Tuning a minibinder against a response regulator

The target was a response regulator from Anthocerotibacteraceae, or possibly one domain of it. Its binding site combined a helix bearing exposed hydrophobic side chains with a neighbouring loop and the charged start of another helix.

Target sequence: MQKKLIVDQILFVDDDPAQCFLIKHCLSKDYQVTTAANVAEALVILQQLRPALVITDIVMPQASGFELAKAIQASDHAGQFPIVFISGENSLANRINSYRSGGEYFMSKPWSREELLAMVASSLRRSRNSRPLAMA

Starting design, a minibinder of 79 residues: MERSREEIRERLRRIFEKLKRSGDIDEAVEELIELFKEFSLKPSEEMLRSFVRAYMEYSKDGNDEEVFEALFEYLVQQQ

The two are predicted to dock like this:
């Protein structure tokens, strides 16, 4: 049991305050969750925090989750963690754009707690397995 | 304190059961505001409205219980 030494940090980006609280409610037993209400706030947080996973809503005021992913790709964070997109609109275009924007996975709203937990665990496991191991 | 939390939970369930039948978001938000006031809490109407909309959205797939529990936790944390 990993009680207090290493807890994966997740950044969740959504302008909907209930969604932010709901994500914290579901994930905080197992992960450290930080939330941002928009892309600008998320980018400020990323200057101070290196999360293991970013989950972002697609549609937000002023800038989309796709724009966040593009900004991450253009930064020192590029390739450092998976990005998962969440949307209330599960259109073919959104799914295609998610993968083209460097997203590892697309999850529809509404989601179940079981789906969320499975997606997070899977994304973190795949990220570990696909990154070069650090020189011991 | 346990009795108060159980009473709050039961009151929330009645509000959301009515919401499920009526679809009346504004009424549910008003009832939540009154509930928070009864327990001397100052809720954000924006936050409550967001929860009510999430509840209705997640009810379409039967995932509304997690939203209910999250709102209950939010209310308890306001004490």
């Amino acid at each position: 049991m990993q009680k207090k030494l290493i807890v994966d940090q997740i950044l969740f980006v959504d302008d909907d305050p209930a969604q932010c609280f709901l994500i914290k409610h579901c994930l905080s037993k197992d992960y450290q969750v930080t939330t941002a209400a928009n892309v600008a706030e998320a980018l400020v947080i990323l200057q101070q925090l290196r999360p293991a996973l970013v989950i972002t809503d697609i549609v937000m005021p002023q800038a989309s989750g796709f724009e966040l992913a593009k900004a991450i790709q253009a930064s020192d964070h590029a390739g450092q963690f998976p990005i998962v997109f969440i949307s209330g609109e599960n259109s073919l275009a959104n799914r295609i754009n998610s993968y083209r924007s460097g997203g590892e996975y697309f999850m529809s709203k509404p989601w179940s707690r079981e789906e969320l937990l499975a997606m997070v665990a899977s994304s973190l496991r795949r990220s570990r397995n696909s990154r070069p191991l650090a020189m011991a | 304190m346990e009795r108060s939390r159980e009473e709050i939970r039961e009151r929330l369930r009645r509000i959301f059961e009515k919401l499920k039948r009526s679809g009346d978001i504004d009424e549910a938000v008003e009832e939540l505001i009154e509930l928070f006031k009864e327990f001397s809490l100052k809720p954000s109407e924006e936050m409550l409205r967001s929860f009510v909309r999430a509840y209705m959205e997640y009810s379409k797939d039967g995932n509304d219980e997690e939203v209910f529990e999250a709102l209950f936790e939010y209310l308890v944390q306001q004490q």

The binder's third and fourth helices faced the site. On the target, the helical patch comprised Pro17, Ala18, Gln19, Phe21, Leu22 and His25, with Asp16 just before it. The loop ran from Lys109 through Pro110 and Trp111 to Ser112, followed by Arg113 and Glu115. All structures and binding effects described here were computed by a model, not measured.

The first mutant had methionine in place of Phe51, a third-helix residue that rested against the target's Ala18 and Phe21. It scored far below the starting design and was dropped. The model could not place it reliably on the target, suggesting that a flexible chain, although hydrophobic, was a poor substitute for a rigid aromatic ring here.

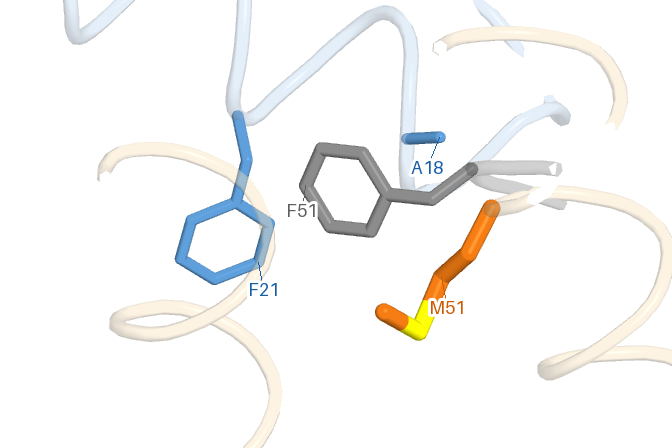
Methionine in place of Phe51 near the target's Ala18 and Phe21, with the old side chain in gray, the new one in orange and target residues in blue. Here and below, any dashes link polar atoms that lie close in one sampled model; the text goes by what most predictions agree on, which may be fewer bonds.

Next came glutamate in place of Tyr74, which met the target's Phe21 from the fourth helix. The predicted effect was strongly negative, and the starting design stayed. No dependable binding arrangement emerged, probably because a charged group that prefers water could not cover Phe21 as the tyrosine ring had.

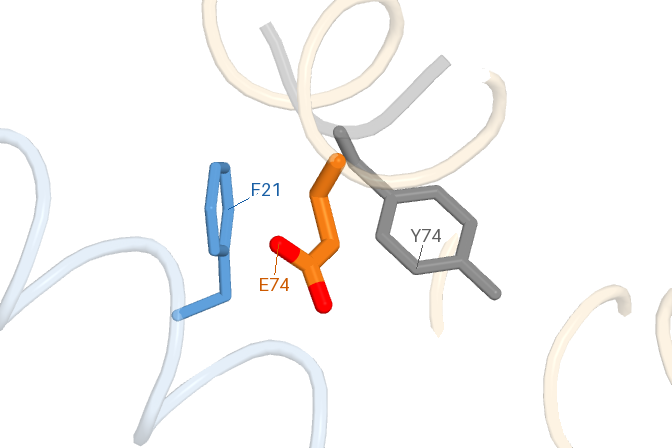
Glutamate in place of Tyr74, beside the target's Phe21.

The third mutant combined alanine in place of Ser50, lysine in place of Asn63 and aspartate in place of Glu66. Ser50 had touched the target's Pro17 and Ala18, with hydrogen bonds to Asp16 and the Ala18 backbone. In the fourth helix, Asn63 had touched the target's Ser112, while Glu66 had lain against Leu22, His25, Cys26 and Arg113, with a hydrogen bond to His25 and a salt bridge to Arg113.

This mutant outperformed the starting design in silico and became the best design so far. Ala50 kept the packing but lost the hydrogen bonds, and Asp66 contacted just Arg113, bonding to its backbone. Lys63 stretched along the target's Pro110, Trp111 and Ser112, forming a hydrogen bond to the Pro110 backbone and a salt bridge with Glu115. Lysine's length and charge plausibly suited the loop, but the gain could not be assigned to any one mutation.

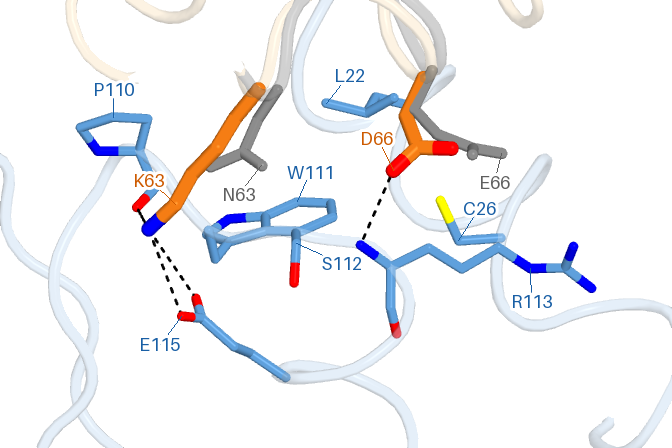
Aspartate in place of Glu66 and lysine in place of Asn63, with the target's Leu22, Cys26, Pro110 to Arg113, and Glu115.

On this background, tryptophan was tried in place of Tyr58. This third-helix tyrosine had hydrogen-bonded to the target's Gln19 and Trp111 while nestling against Leu22, Pro110 and Trp111. Predicted binding was sharply reduced, so tyrosine stayed. The mutant's placement was uncertain, and the larger ring may have been unable to reproduce that fit between helix and loop.

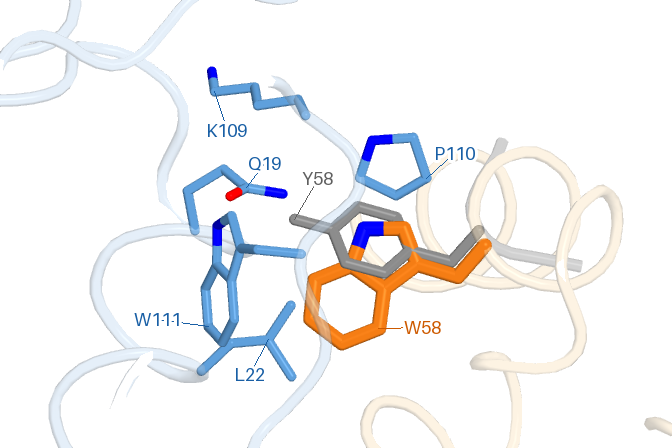
Tryptophan in place of Tyr58, among the target's Gln19, Leu22, Lys109, Pro110 and Trp111.

Another mutant carried arginine in place of Glu6, a first-helix residue with no lasting target contact. It scored above the best design so far and was carried forward. Arg6 made no steady contact either, although the binder's Asp66 now touched the target's Cys26. The contacts offered no direct explanation for the gain.

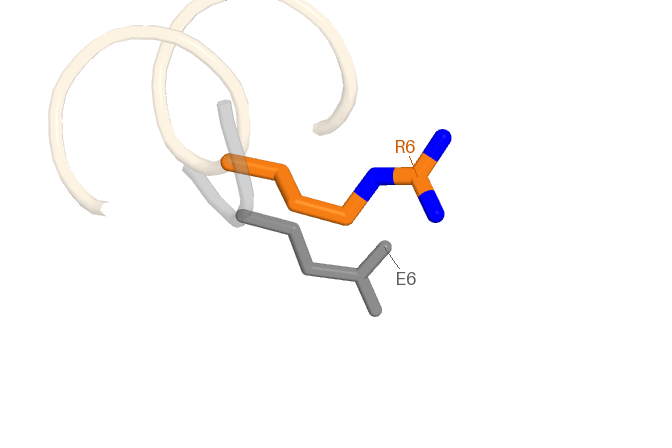
Arginine in place of Glu6, with no target residue close enough to be drawn.

Methionine in place of Glu69 was then paired with lysine in place of Gln77, both in the fourth helix. Glu69 had only grazed the target's His25, and Gln77 had leaned on Phe21. The pair underperformed badly in silico and was discarded. No reliable complex was predicted. Both mutations made this helix more positive, which may have mattered, but their effects could not be separated.

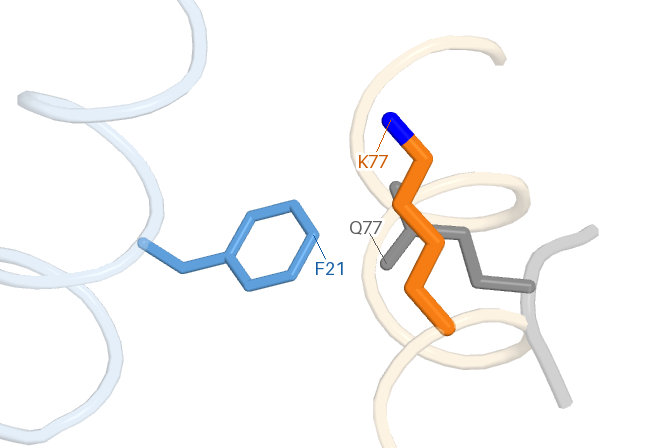
Lysine in place of Gln77 near the target's Phe21, with the mutant laid onto the earlier design's pose.

The next mutant had phenylalanine in place of Tyr58, which bridged the target's helix and loop, and lysine in place of Asp61, a third-helix neighbour that touched the target's Pro110. It was expected to be a weaker binder than the best design so far and was not kept. Lys61 still touched Pro110, and Phe58 still met Leu22, Pro110 and Trp111, but the hydrogen bonds to Gln19 and Trp111 were gone. Loss of the tyrosine hydroxyl was a likely cause, though the charge reversal at position 61 could have contributed.

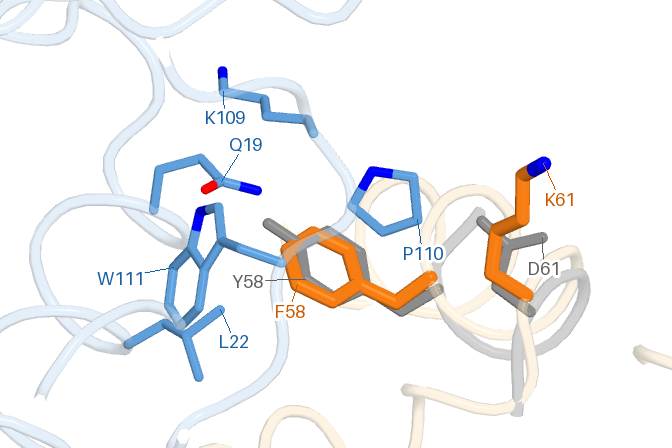
Phenylalanine in place of Tyr58 and lysine in place of Asp61, with the target's Gln19, Leu22 and Lys109 to Trp111.

Three mutations followed together: tryptophan in place of Met47, arginine in place of Tyr58 and phenylalanine in place of Glu73. In the third helix, Met47 had touched the target's Pro17, and Tyr58 had bonded to Gln19 and Trp111. In the fourth, Glu73 had contacted the target's Phe21 and hydrogen-bonded to His25. The predicted effect was large and negative, and none was retained. The model found no convincing placement, perhaps because the mutations added bulk while replacing hydrogen-bonding residues.

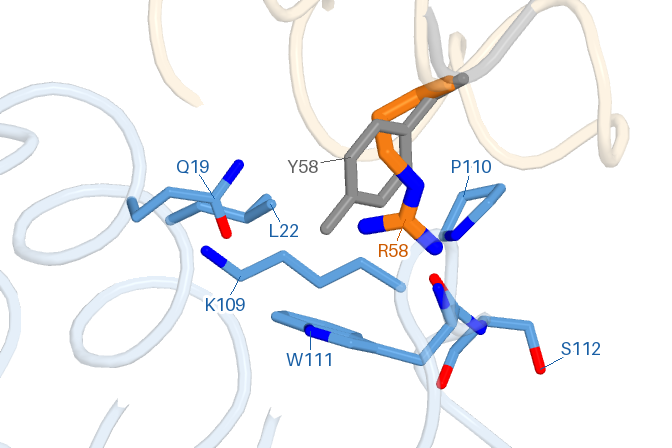
Arginine in place of Tyr58, overlaid on the earlier design's pose, with the target's Gln19, Leu22 and Lys109 to Ser112.

Valine in place of Asp61 came with tyrosine in place of Lys63. Both old residues had touched the target's Pro110, and the lysine had also run along the loop and paired with Glu115. Predicted binding was essentially unchanged, so the best design so far stood. Val61 kept the Pro110 contact and Tyr63 lay against Trp111 and Ser112, but the lysine's salt bridge and hydrogen bond disappeared, as did the bond from the binder's Asp66 to the Arg113 backbone. Hydrophobic packing may have made up for these polar losses.

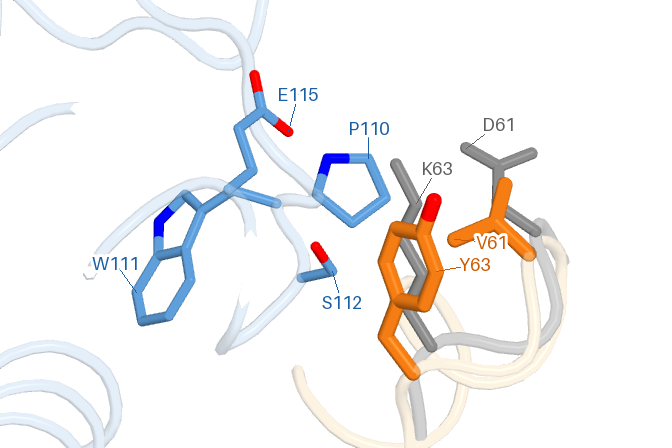
Tyrosine in place of Lys63 and valine in place of Asp61, facing the target's Pro110, Trp111, Ser112 and Glu115.

A further mutant put glutamine in place of Glu69, at the fringe of the target's His25, and phenylalanine in place of Glu73, which bonded to that histidine and touched Phe21. It scored far below the best design so far and was set aside. Its position on the target was unresolved. Losing the hydrogen bond, or the negative charge near His25, could have been responsible.

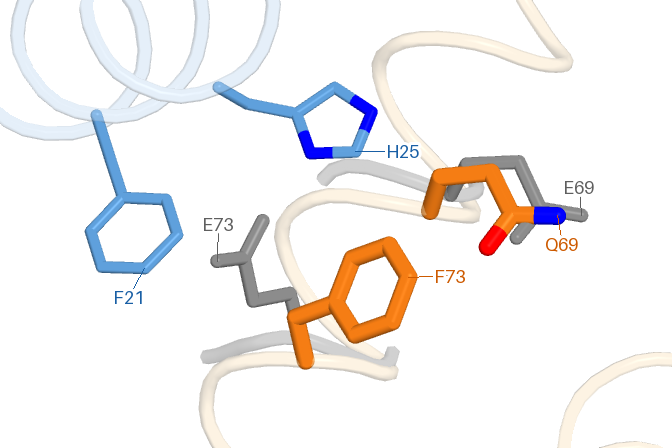
Phenylalanine in place of Glu73 and glutamine in place of Glu69, laid onto the earlier design's pose beside the target's Phe21 and His25.

Next were glutamate in place of Lys63, glutamate in place of Asp66 and asparagine in place of Tyr74. The old residues had engaged, respectively, the target's loop and Glu115, its Cys26 and Arg113, and its Phe21. This mutant was expected to be a much weaker binder and was dropped. No trustworthy complex emerged. Glu63 may have repelled Glu115, and the small, polar asparagine probably left Phe21 poorly covered, consistent with the earlier glutamate at position 74.

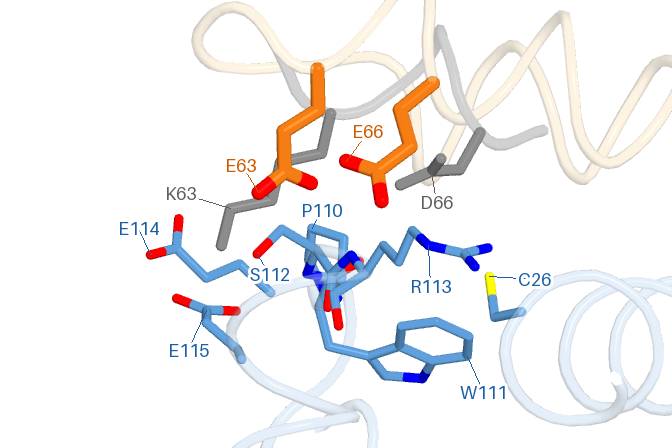
Glutamate in place of both Asp66 and Lys63, overlaid on the earlier design's pose, with the target's Cys26 and Pro110 to Glu115.

Threonine in place of Glu2 was tested with leucine in place of Ala54. Glu2, in the first helix, had no lasting target contact, and Ala54, in the third, only brushed the target's Gln19. Predicted binding was improved, making this the best design so far. Thr2 remained out of contact, whereas Leu54 reached the target's Ala18, Gln19 and Leu22, and the binder's Met47 gained a contact with Ala18. Leucine probably filled space that alanine had left open, although it was never tested alone.

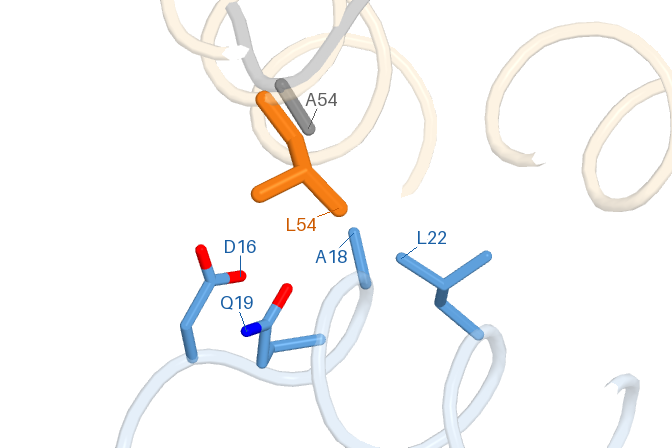
Leucine in place of Ala54, with the target's Asp16, Ala18, Gln19 and Leu22.

The updated design then received arginine in place of Ser4, another first-helix residue without a steady partner on the target. The predicted effect was about neutral, and the mutation was not adopted. Arg4 likewise stayed clear of the interface.

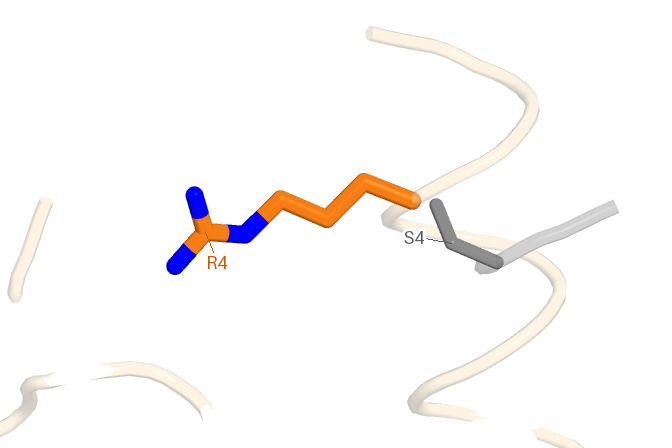
Arginine in place of Ser4, with no target residue near enough to show.

Lysine in place of Glu69 reversed the charge of the residue that skimmed the target's His25. The mutant underperformed the best design so far by a wide margin in silico, and glutamate stayed. The model could not settle on a placement. So slight a contact did not explain so large a loss, which hinted at a role for the negative charge.

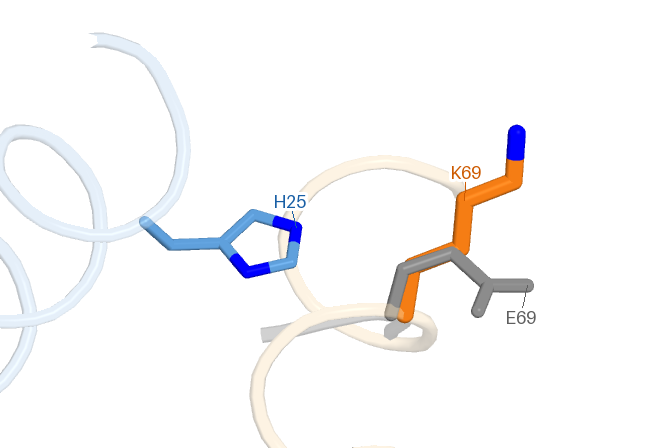
Lysine in place of Glu69 near the target's His25, laid onto the earlier design's pose.

Histidine in place of Glu69 put a mostly neutral ring at the same spot beside the target's His25. Predicted binding was greatly reduced, and this mutant was also discarded. Again the complex was uncertain, suggesting that removing the acid was costly even without adding a full positive charge.

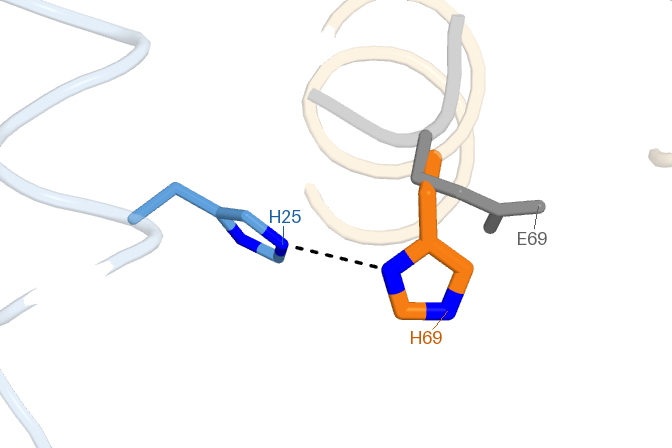
Histidine in place of Glu69, next to the target's His25.

Tryptophan in place of Tyr58, the hydrogen-bond partner of the target's Gln19 and Trp111, returned alongside alanine in place of Ser59, which had no steady target contact. The mutant scored far below the best design so far and was not kept. Ala59 stayed out of contact, while Trp58 touched the target's Leu22, Lys109, Pro110 and Trp111 without making the tyrosine's hydrogen bonds. The binder's Met47, Leu54 and Asp66 also lost their packing against Ala18, Leu22 and Arg113, respectively. The larger ring seemed to disturb the fit across the interface.

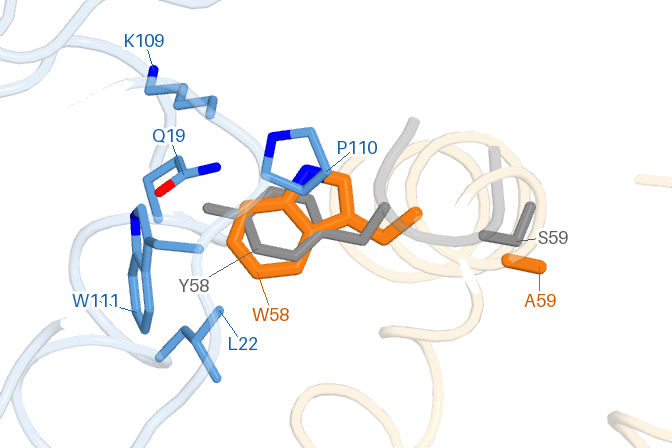
Tryptophan in place of Tyr58 and alanine in place of Ser59, with the target's Gln19, Leu22 and Lys109 to Trp111.

Serine in place of Asp66 was combined with arginine in place of Glu69. Asp66 by now held the target's Arg113 through packing, a backbone hydrogen bond and a salt bridge, while Glu69 still scarcely reached His25. The predicted effect was strongly negative, and neither mutation was retained. No reliable arrangement was found. Serine could not form the salt bridge, but the earlier mutants suggested that replacing Glu69 might alone have accounted for the drop.

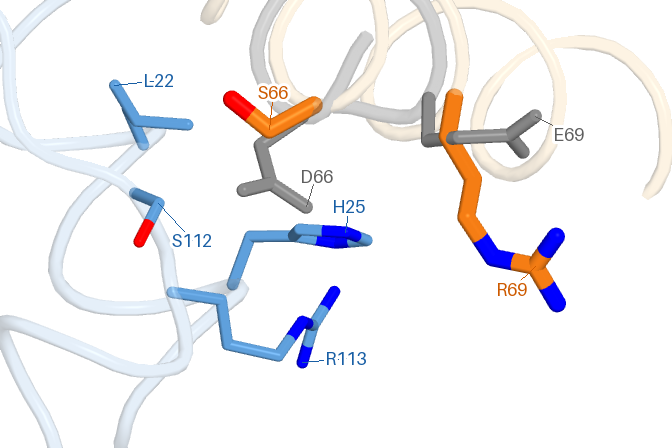
Serine in place of Asp66 and arginine in place of Glu69, overlaid on the earlier design's pose, with the target's Leu22, His25, Ser112 and Arg113.

The best design overall carried threonine in place of Glu2, arginine in place of Glu6, alanine in place of Ser50, leucine in place of Ala54, lysine in place of Asn63 and aspartate in place of Glu66. It scored far above the starting design, and its interface was predicted with confidence.

Final sequence: MTRSRREIRERLRRIFEKLKRSGDIDEAVEELIELFKEFSLKPSEEMLRAFVRLYMEYSKDGKDEDVFEALFEYLVQQQ

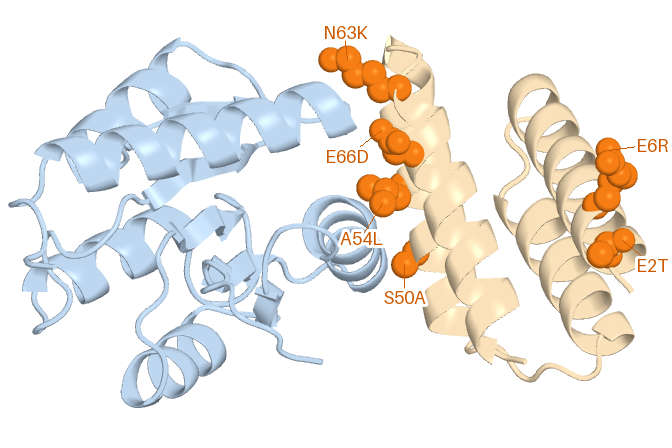
The whole final complex, with the target in pale blue, the binder in pale orange and side chains that differ from the start as orange spheres.

The predictions favored a binder that covered the target's helical patch with hydrophobic side chains: Met47 and Ala50 at Pro17, Leu54 against Ala18, Gln19 and Leu22, Ala70 against Leu22 and His25, and aromatic rings at positions 51 and 74 around Phe21. Between the target's helix and loop they preferred tyrosine at position 58, which supplied both packing and hydrogen bonds.

Around this core, the favored design placed Asp66 by the target's Arg113, and Glu69 and Glu73 by His25. Of these acids, only Glu69 was tested alone. The binder's Lys63 complemented the target's Glu115, although tyrosine there, together with valine at position 61, did about as well. The predictions argued against replacing Phe51 with methionine, putting non-aromatic polar residues at position 74, exchanging Tyr58 even for another aromatic residue, and removing the negative charge at position 69, however marginal its contact looked.